Biochemist: The target is a HAD hydrolase, with this sequence: MSEDSSDWVGVDFDSTLAYLDEWQGKFHLGKPIPAMVAFVRSLLEQGKEVRVMTARVCPDPDYTEEELEEIHRLIEDWTEEHIGTRLSATCMKDRYMIALFDDKAFHVTPNTGIVHIPEDE

The binder is a nanobody, numbered sequentially along its chain, and it starts as: EVQLLESGGGEVQPGGSLRLSCAASGSSFSRSILSWYRQAPGKQREWVSTITSSGEIVYAESVKGRFTISRDNAKNTLYLQMSSLRAEDTAVYYCARFDIGSSPREPFLQYWGQGTLVTVKP

Modelled complex:
């Protein structure tokens, strides 16, 4: 159980791992954010499994299966190029996701209803 | 319990140099991801540099070639050597520490220092 290979850390893509100033289409991926790339590499060096947790790979009525497969490959190629390790992408969490780094997430203290919102930024 | 204390800030002329230190208490410093951030009056906090536990170093573009981040794991201390300082470097500088926790329930811990003021005078 200490080597539970099913545990994973989720990292969002747009505005978290890669810059996003303006949407340029589903096949365009932004440049790497250096601090987040270094952070993910440190997680990998310490033995954590990391997956890219992104809406980009969610099924959509307007997307063909071929387009979704291409989006998966683009993200995997991007991570291999900029992080040095090919990471899987998903749009679903499961019970083995132990943490999520996401620009649209707020922490909730377990079982309290206390929401932590960063200082007025 | 981890505490971070920055020091080394002060007033300096343009083109000058300062060395910031961030002393950490607590255990496991050598496994931490360490960073410097800064915040100028009226602006958002800005990432400056990161040094990982394996010694990988990255810098924000605005400071490359002028600032050098380093760590001394024996002294539990993070450093920022700042050179060729400019007026736009005036800010409160914060150190930050990220620990990867051993607990599945709390896998990550983040700590911030209180900040040290750097003022570059004209």
């Amino acid at each position: 159980m200490s080597e539970d290979s099913s545990d994973w850390v989720g990292v969002d893509f747009d505005s978290t791992l890669a810059y996003l100033d303006e949407w340029q289409g589903k096949f365009h991926l932004g440049k790497p954010i250096p601090a987040m790339v270094a952070f993910v590499r440190s997680l990998l060096e310490q033995g954590k499994e990391v997956r890219v947790m992104t809406a980009r790979v969610c099924p959509d009525p307007d997307y063909t299966e071929e387009e979704l497969e291409e989006i998966h490959r683009l993200i995997e190629d991007w991570t291999e190029e900029h992080i040095g390790t090919r990471l899987s992408a998903t749009c679903m969490k499961d019970r083995y996701m132990i943490a999520l780094f996401d620009d649209k997430a707020f922490h909730v203290t377990p079982n309290t209803g206390i929401v932590h919102i960063p200082e007025d930024e | 319990e981890v505490q971070l204390l920055e020091s080394g800030g002060g007033e300096v002329q343009p083109g000058g140099s300062l060395r910031l230190s961030c002393a950490a208490s607590g255990s496991s410093f050598s496994r931490s991801i360490l960073s410097w951030y800064r915040q100028a009056p009226g602006k958002q906090r800005e990432w400056v540099s990161t040094i990982t536990s394996s010694g990988e170093i990255v810098y924000a573009e605005s400071v490359k070639g002028r600032f050098t981040i380093s760590r001394d794991n024996a002294k539990n201390t993070l450093y920022l050597q700042m050179s060729s300082l400019r007026a736009e470097d005036t800010a409160v500088y914060y150190c930050a520490r990220f620990d990867i926790g051993s607990s599945p329930r709390e896998p990550f811990l983040q700590y911030w220092g209180q900040g040290t003021l750097v003022t570059v005078k004209p």

Where does it sit?

Structural biologist: Mainly on the target's helix from Pro34 to Gln46, and on neighbouring strands bearing Val9, Ala99 and Phe101. Every structure and binding effect here is computed, not measured.

Biochemist: The binder's CDR2 residue Val58 rests on target Pro34 and Ala38. How does Val58→Lys affect recognition?

Structural biologist: Predicted recognition suffers. Lysine only grazes target Pro34, Val37 and Ala38, although binder Thr50 gains contact with Ala38. A flexible, charged chain probably covers this nonpolar patch poorly.

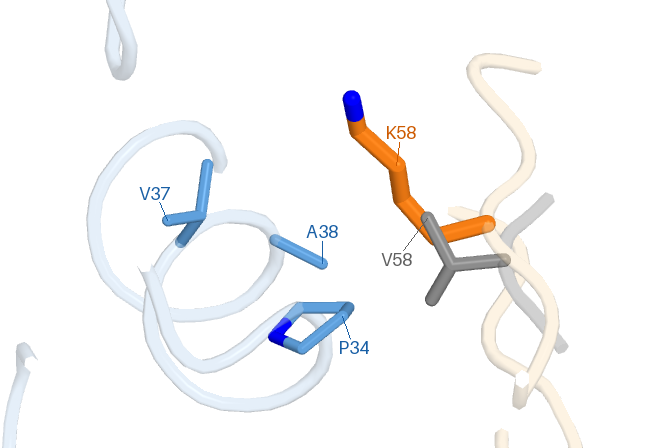
Val58→Lys by target Pro34, Val37 and Ala38, with the old side chain gray, the new orange and target residues blue. Here and below, any dashes link polar atoms that lie close in one sampled model; a bond that most other predictions lack is treated as absent in the text.

Biochemist: Is Val58→Asn, at that same patch, beneficial, detrimental or neutral?

Structural biologist: Detrimental, as modelled. Asparagine loses target Pro34 and merely brushes Ala38, perhaps being too polar to replace valine's packing.

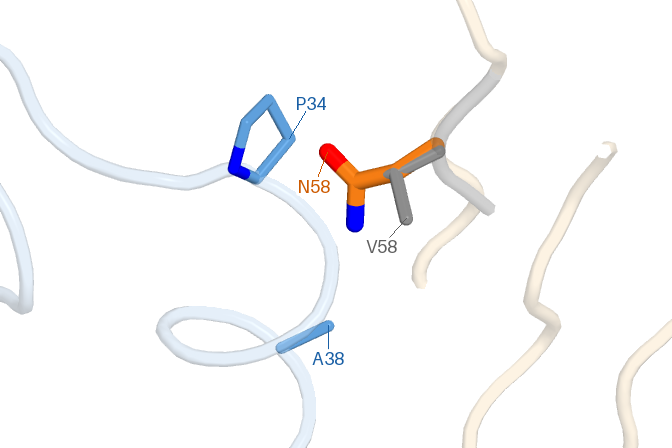
Val58→Asn by target Pro34 and Ala38.

Biochemist: Ser103 in CDR3 has no lasting target contact. Does Ser103→Asp reduce the binder's hold?

Structural biologist: No, the predicted hold is about the same. Aspartate finds no steady partner either.

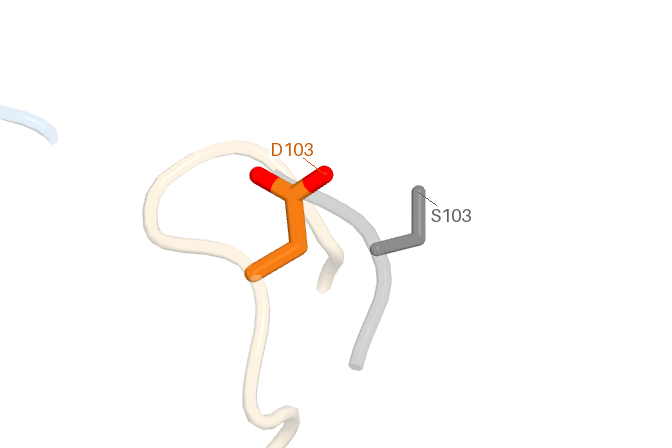
Ser103→Asp, with the old binder overlaid on the new pose and no target residue close enough to draw.

Biochemist: Returning to the valine over target Pro34 and Ala38, would Val58→Ile be worth keeping?

Structural biologist: No, predicted binding declines. Isoleucine keeps Ala38 but loses Pro34 and gains nothing, suggesting that shape matters as well as hydrophobicity.

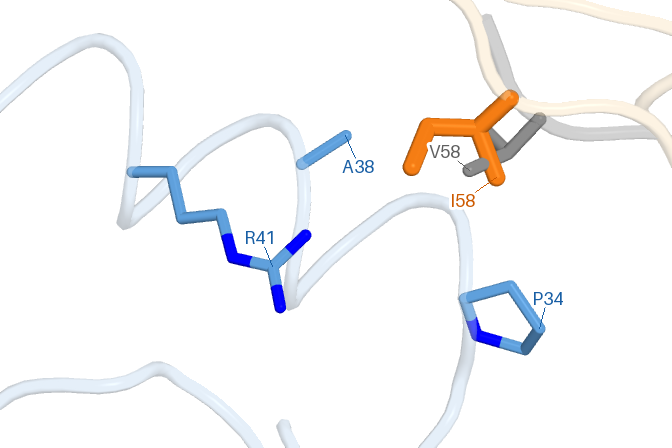
Val58→Ile by target Pro34, Ala38 and Arg41.

Biochemist: Binder Arg31 has a backbone hydrogen bond with target Gln46, binder Glu56 forms a salt bridge with target Arg41 near Glu45, and binder Ile100 lies against target Leu43, Gln46 and Lys48. What do Arg31→His, Glu56→Tyr and Ile100→Thr do together?

Structural biologist: Modelled recognition looks essentially the same. His31 keeps the bond. Tyr56 trades both the salt bridge and the like-charge pairing for packing against target Ala38 and Arg41. Thr100 keeps target Gln46, loses Leu43 and forms a backbone hydrogen bond with Lys48, as does binder Ser103. Binder Thr50 replaces Val58 on target Ala38. Gains and losses may cancel.

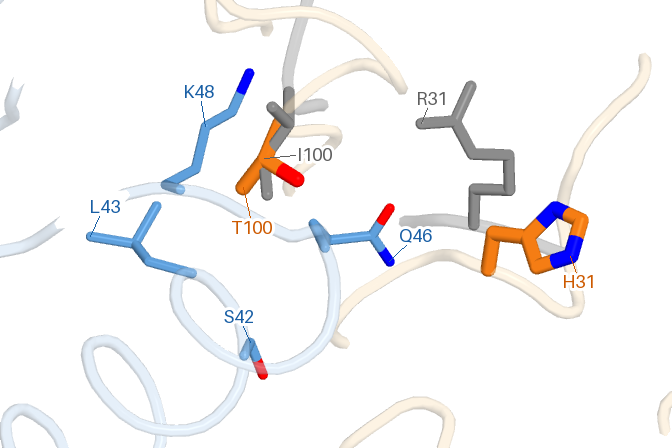
Ile100→Thr and Arg31→His by target Ser42, Leu43, Gln46 and Lys48.

Biochemist: Thr52 in CDR2 only skims target Ala38, Ser42 and Glu45. How would you label Thr52→Gly?

Structural biologist: Detrimental, by prediction. Only a faint touch on Ser42 remains. Glycine may leave a gap or loosen the loop.

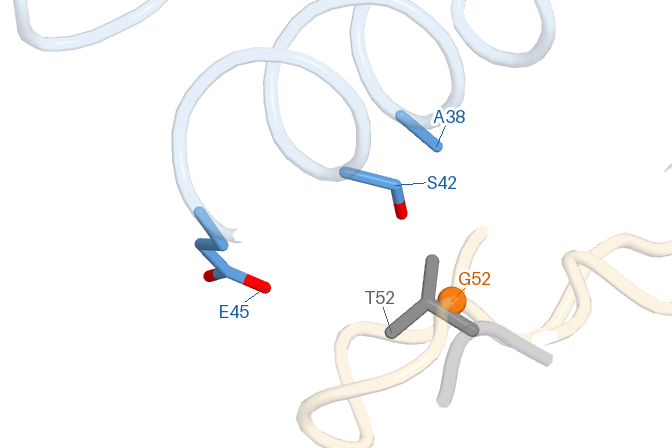
Thr52→Gly by target Ala38, Ser42 and Glu45.

Biochemist: Does Arg31→Asn, where CDR1 bonds to target Gln46, weaken the hold?

Structural biologist: No, the computed hold is much the same. The backbone hydrogen bond persists, presumably needing no particular side chain.

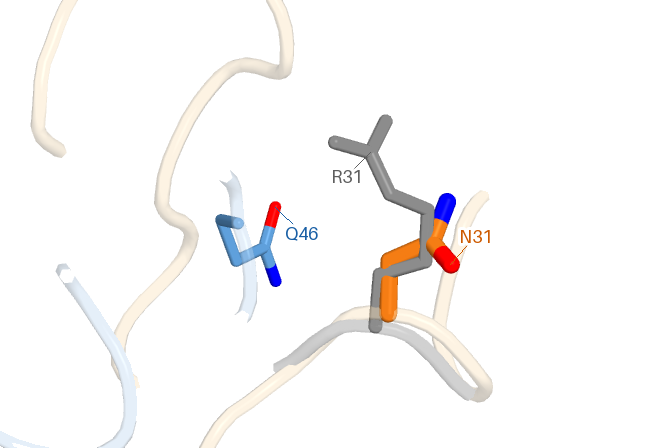
Arg31→Asn by target Gln46.

Biochemist: In CDR3, Pro107 brushes target Ile98 and Ala99, while Phe108 nestles among target Val9, Leu43, Ala99 and Phe101. Are Pro107→Tyr and Phe108→Pro worth adopting, along with Arg31→His beside target Gln46?

Structural biologist: No, predicted binding falls sharply, and the binder cannot be placed reliably. I suspect the loss of phenylalanine's ring, but this variant doesn't separate the swaps.

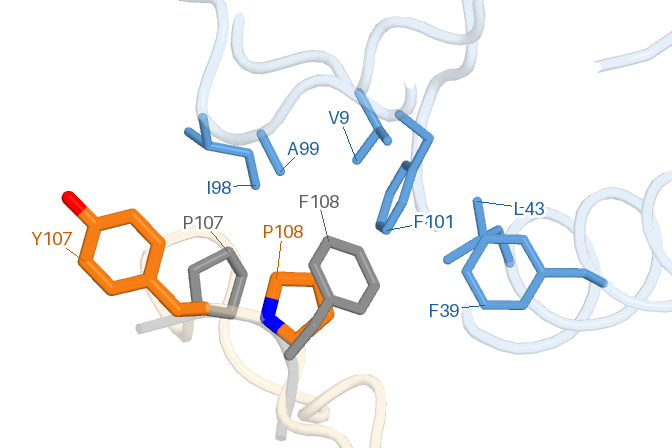
Phe108→Pro and Pro107→Tyr by target Val9, Phe39, Leu43, Ile98, Ala99 and Phe101.

Biochemist: How does Phe108→Asp alone, in that hydrophobic pocket, affect recognition?

Structural biologist: Predicted recognition suffers badly, with no trustworthy pose to read contacts from. Aspartate would likely forfeit the ring's packing and put a charge among nonpolar side chains.

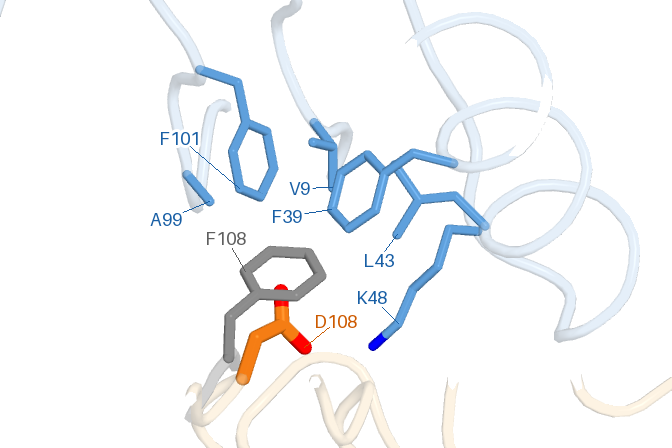
Phe108→Asp by target Val9, Phe39, Leu43, Lys48, Ala99 and Phe101.

Biochemist: Binder Ser54 hydrogen-bonds to target Glu45. What is the verdict on Ser54→Lys, combined with Val58→Tyr over target Pro34 and Ala38, and Ile100→His against target Leu43, Gln46 and Lys48?

Structural biologist: Detrimental, in the prediction. Lys54 leans on Glu45 without the hydrogen bond, which binder Thr52 now supplies. Tyr58 contacts target Ala38 and Arg41, hydrogen-bonding to the latter, but leaves Pro34. His100 loses target Leu43. The losses may outweigh the gains, though no single swap can be blamed.

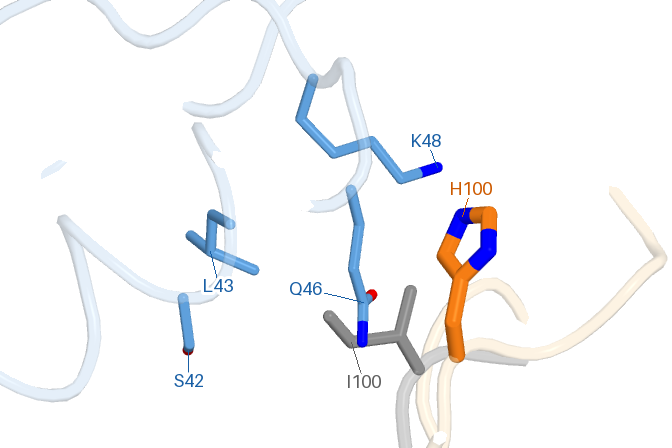
Ile100→His by target Ser42, Leu43, Gln46 and Lys48.

Biochemist: Take Glu56→Gln at the salt bridge, Ile100→Gly beside target Leu43, and Phe108→Ile in the pocket. Is the hold reduced?

Structural biologist: Yes, the predicted hold is greatly reduced, and no dependable pose emerges. Shrinking two hydrophobic side chains while removing a charge plausibly strips too much, but their shares are unknown.

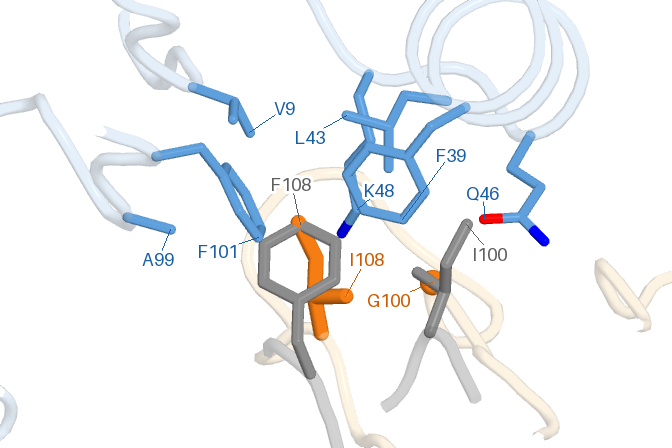
Phe108→Ile and Ile100→Gly by target Val9, Leu43, Gln46, Lys48 and Phe101.

Biochemist: Would Phe108→Trp, in the same pocket, be worth keeping?

Structural biologist: Not especially; predicted binding barely changes. Tryptophan retains target Val9, Leu43, Ala99 and Phe101, so either aromatic side chain seems to serve.

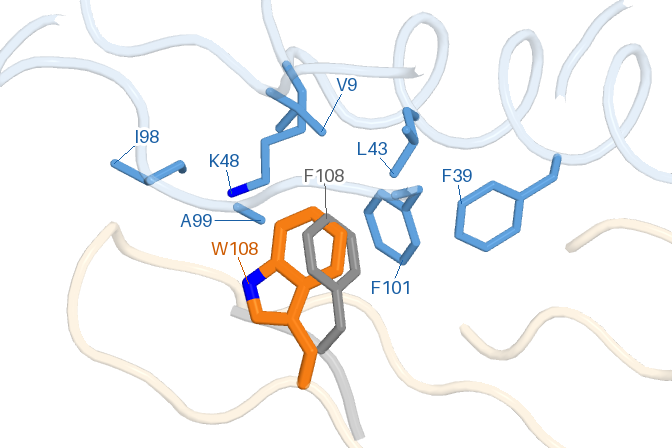
Phe108→Trp by target Val9, Leu43, Ala99 and Phe101.

Biochemist: Ile33 in CDR1 sits against target Phe39 and Ser42. What does Ile33→Trp do to recognition?

Structural biologist: Modelled recognition suffers severely, leaving no credible placement. Tryptophan is probably too bulky this close to the helix.

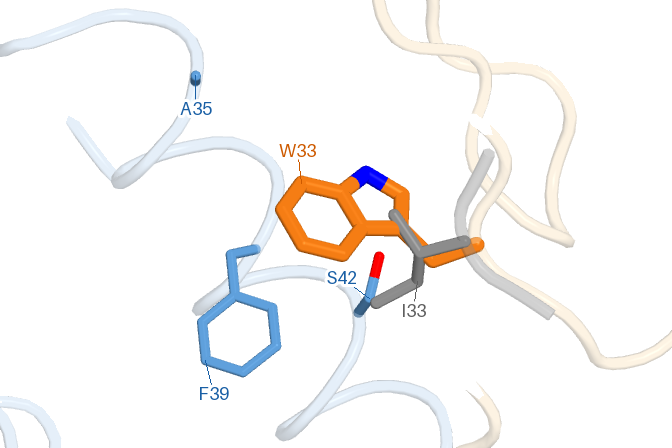
Ile33→Trp by target Ala35, Phe39 and Ser42.

Biochemist: Which label fits Arg31→Ser, at the bond with target Gln46?

Structural biologist: Neutral, as computed. The backbone bond survives again. Binder Ser103, Pro104 and Arg105 pick up target Lys48, Asp7 and Ile98 respectively, without evident benefit. The starting design remains the running best.

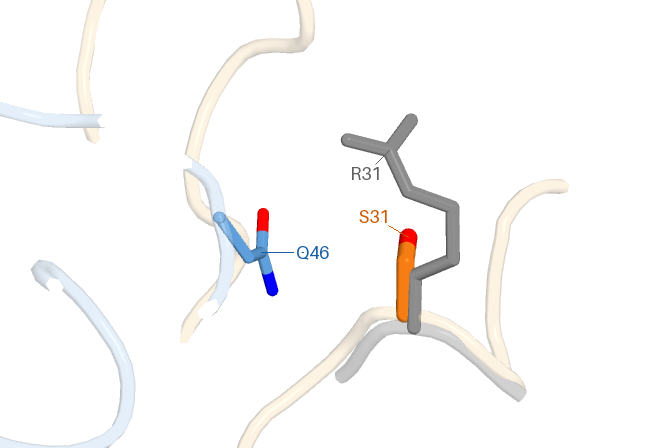
Arg31→Ser by target Gln46.

Biochemist: Does Val58→Trp, over target Pro34 and Ala38, loosen the hold?

Structural biologist: No, the predicted hold becomes firmer, making this the running best. Tryptophan gives up Pro34 but spans target Val37, Ala38 and Arg41, its broad ring probably covering more of the helix. Binder Thr50 also meets target Ala38, and binder Thr52 hydrogen-bonds to target Glu45.

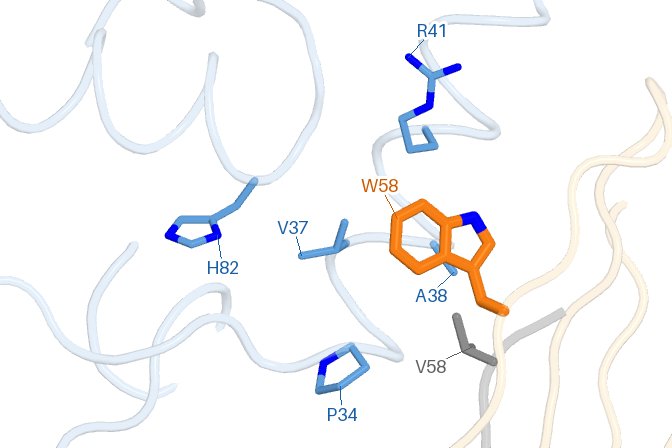
Val58→Trp by target Pro34, Val37, Ala38, Arg41 and His82.

Biochemist: With Trp58 in place, binder Ile33 rests on target Ser42. Is Ile33→His worth adding?

Structural biologist: Yes, predicted binding improves, and it joins the running best. Histidine contacts target Ala38, Phe39 and Ser42 and hydrogen-bonds to that serine, although binder Phe108 loses target Val9. A compact polar ring apparently fits where tryptophan's does not.

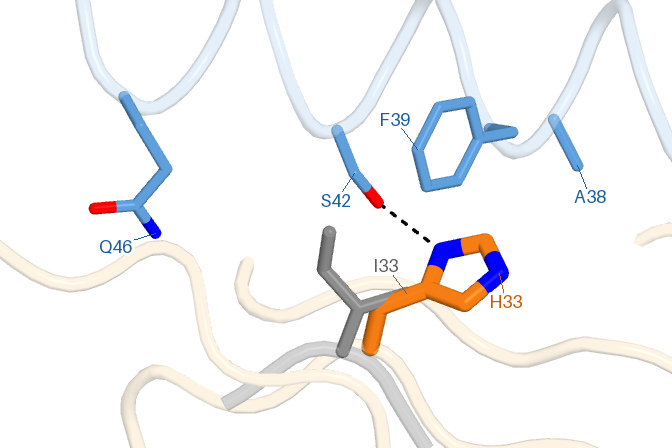
Ile33→His by target Ala38, Phe39, Ser42 and Gln46.

Biochemist: Phe98 in CDR3 touches target Phe39, while binder Ile57 and Pro104 lack steady target contacts. How do Ile57→Lys, Phe98→Val and Pro104→Ser affect recognition?

Structural biologist: Predicted recognition improves over the running best, so all are kept. Val98 still meets target Phe39, Lys57 and Ser104 find no regular partner, and binder Ser53 gains a backbone hydrogen bond with target Glu45. These contacts don't reveal which swap helps.

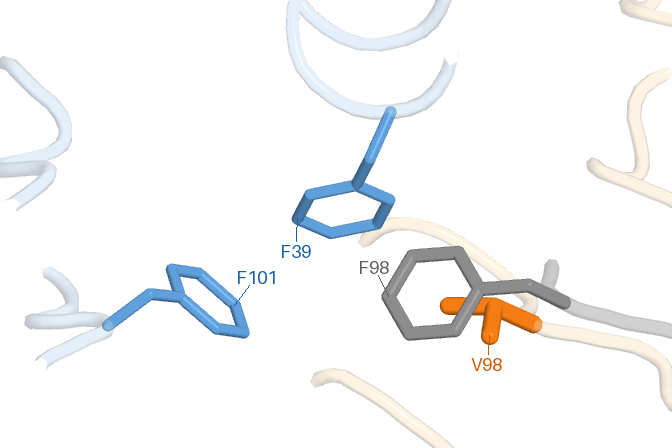
Phe98→Val by target Phe39 and Phe101.

Biochemist: Which design is best overall?

Structural biologist: The one carrying Ile33→His, Ile57→Lys, Val58→Trp, Phe98→Val and Pro104→Ser. It is predicted to bind far better than the start, with a confidently modelled interface: EVQLLESGGGEVQPGGSLRLSCAASGSSFSRSHLSWYRQAPGKQREWVSTITSSGEKWYAESVKGRFTISRDNAKNTLYLQMSSLRAEDTAVYYCARVDIGSSSREPFLQYWGQGTLVTVKP

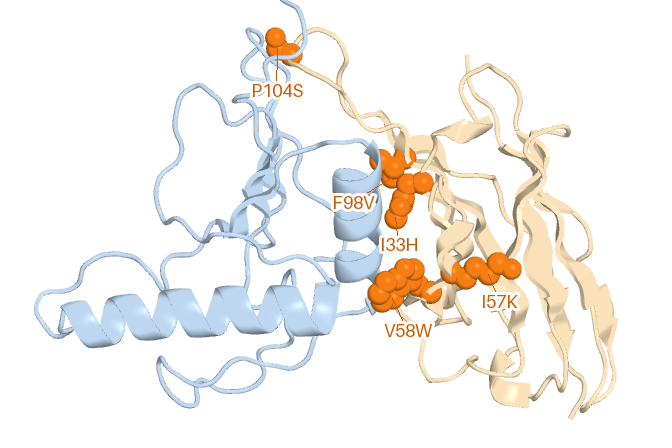
The final complex, with the target pale blue, the binder pale orange and changed side chains as orange spheres.

Biochemist: So what does this target want from a binder?

Structural biologist: The predictions favor phenylalanine or tryptophan at binder position 108, against target Leu43, Ala99 and Phe101. Along the helix, they favor a broad tryptophan at binder position 58 and a compact, hydrogen-bonding histidine at 33. In support, binder Trp47 covers target Pro34 and Ala35, binder Ile100 reaches target Leu43, and binder Glu56 pairs with target Arg41. The binder's small polar Thr52, Ser53 and Ser54 hydrogen-bond to target Glu45.

Binder positions 31 and 103 tolerate the single swaps tried. The predictions argue against aspartate at 108 or combinations removing its aromatic ring, tryptophan at 33, glycine at 52, and lysine, asparagine or isoleucine at 58.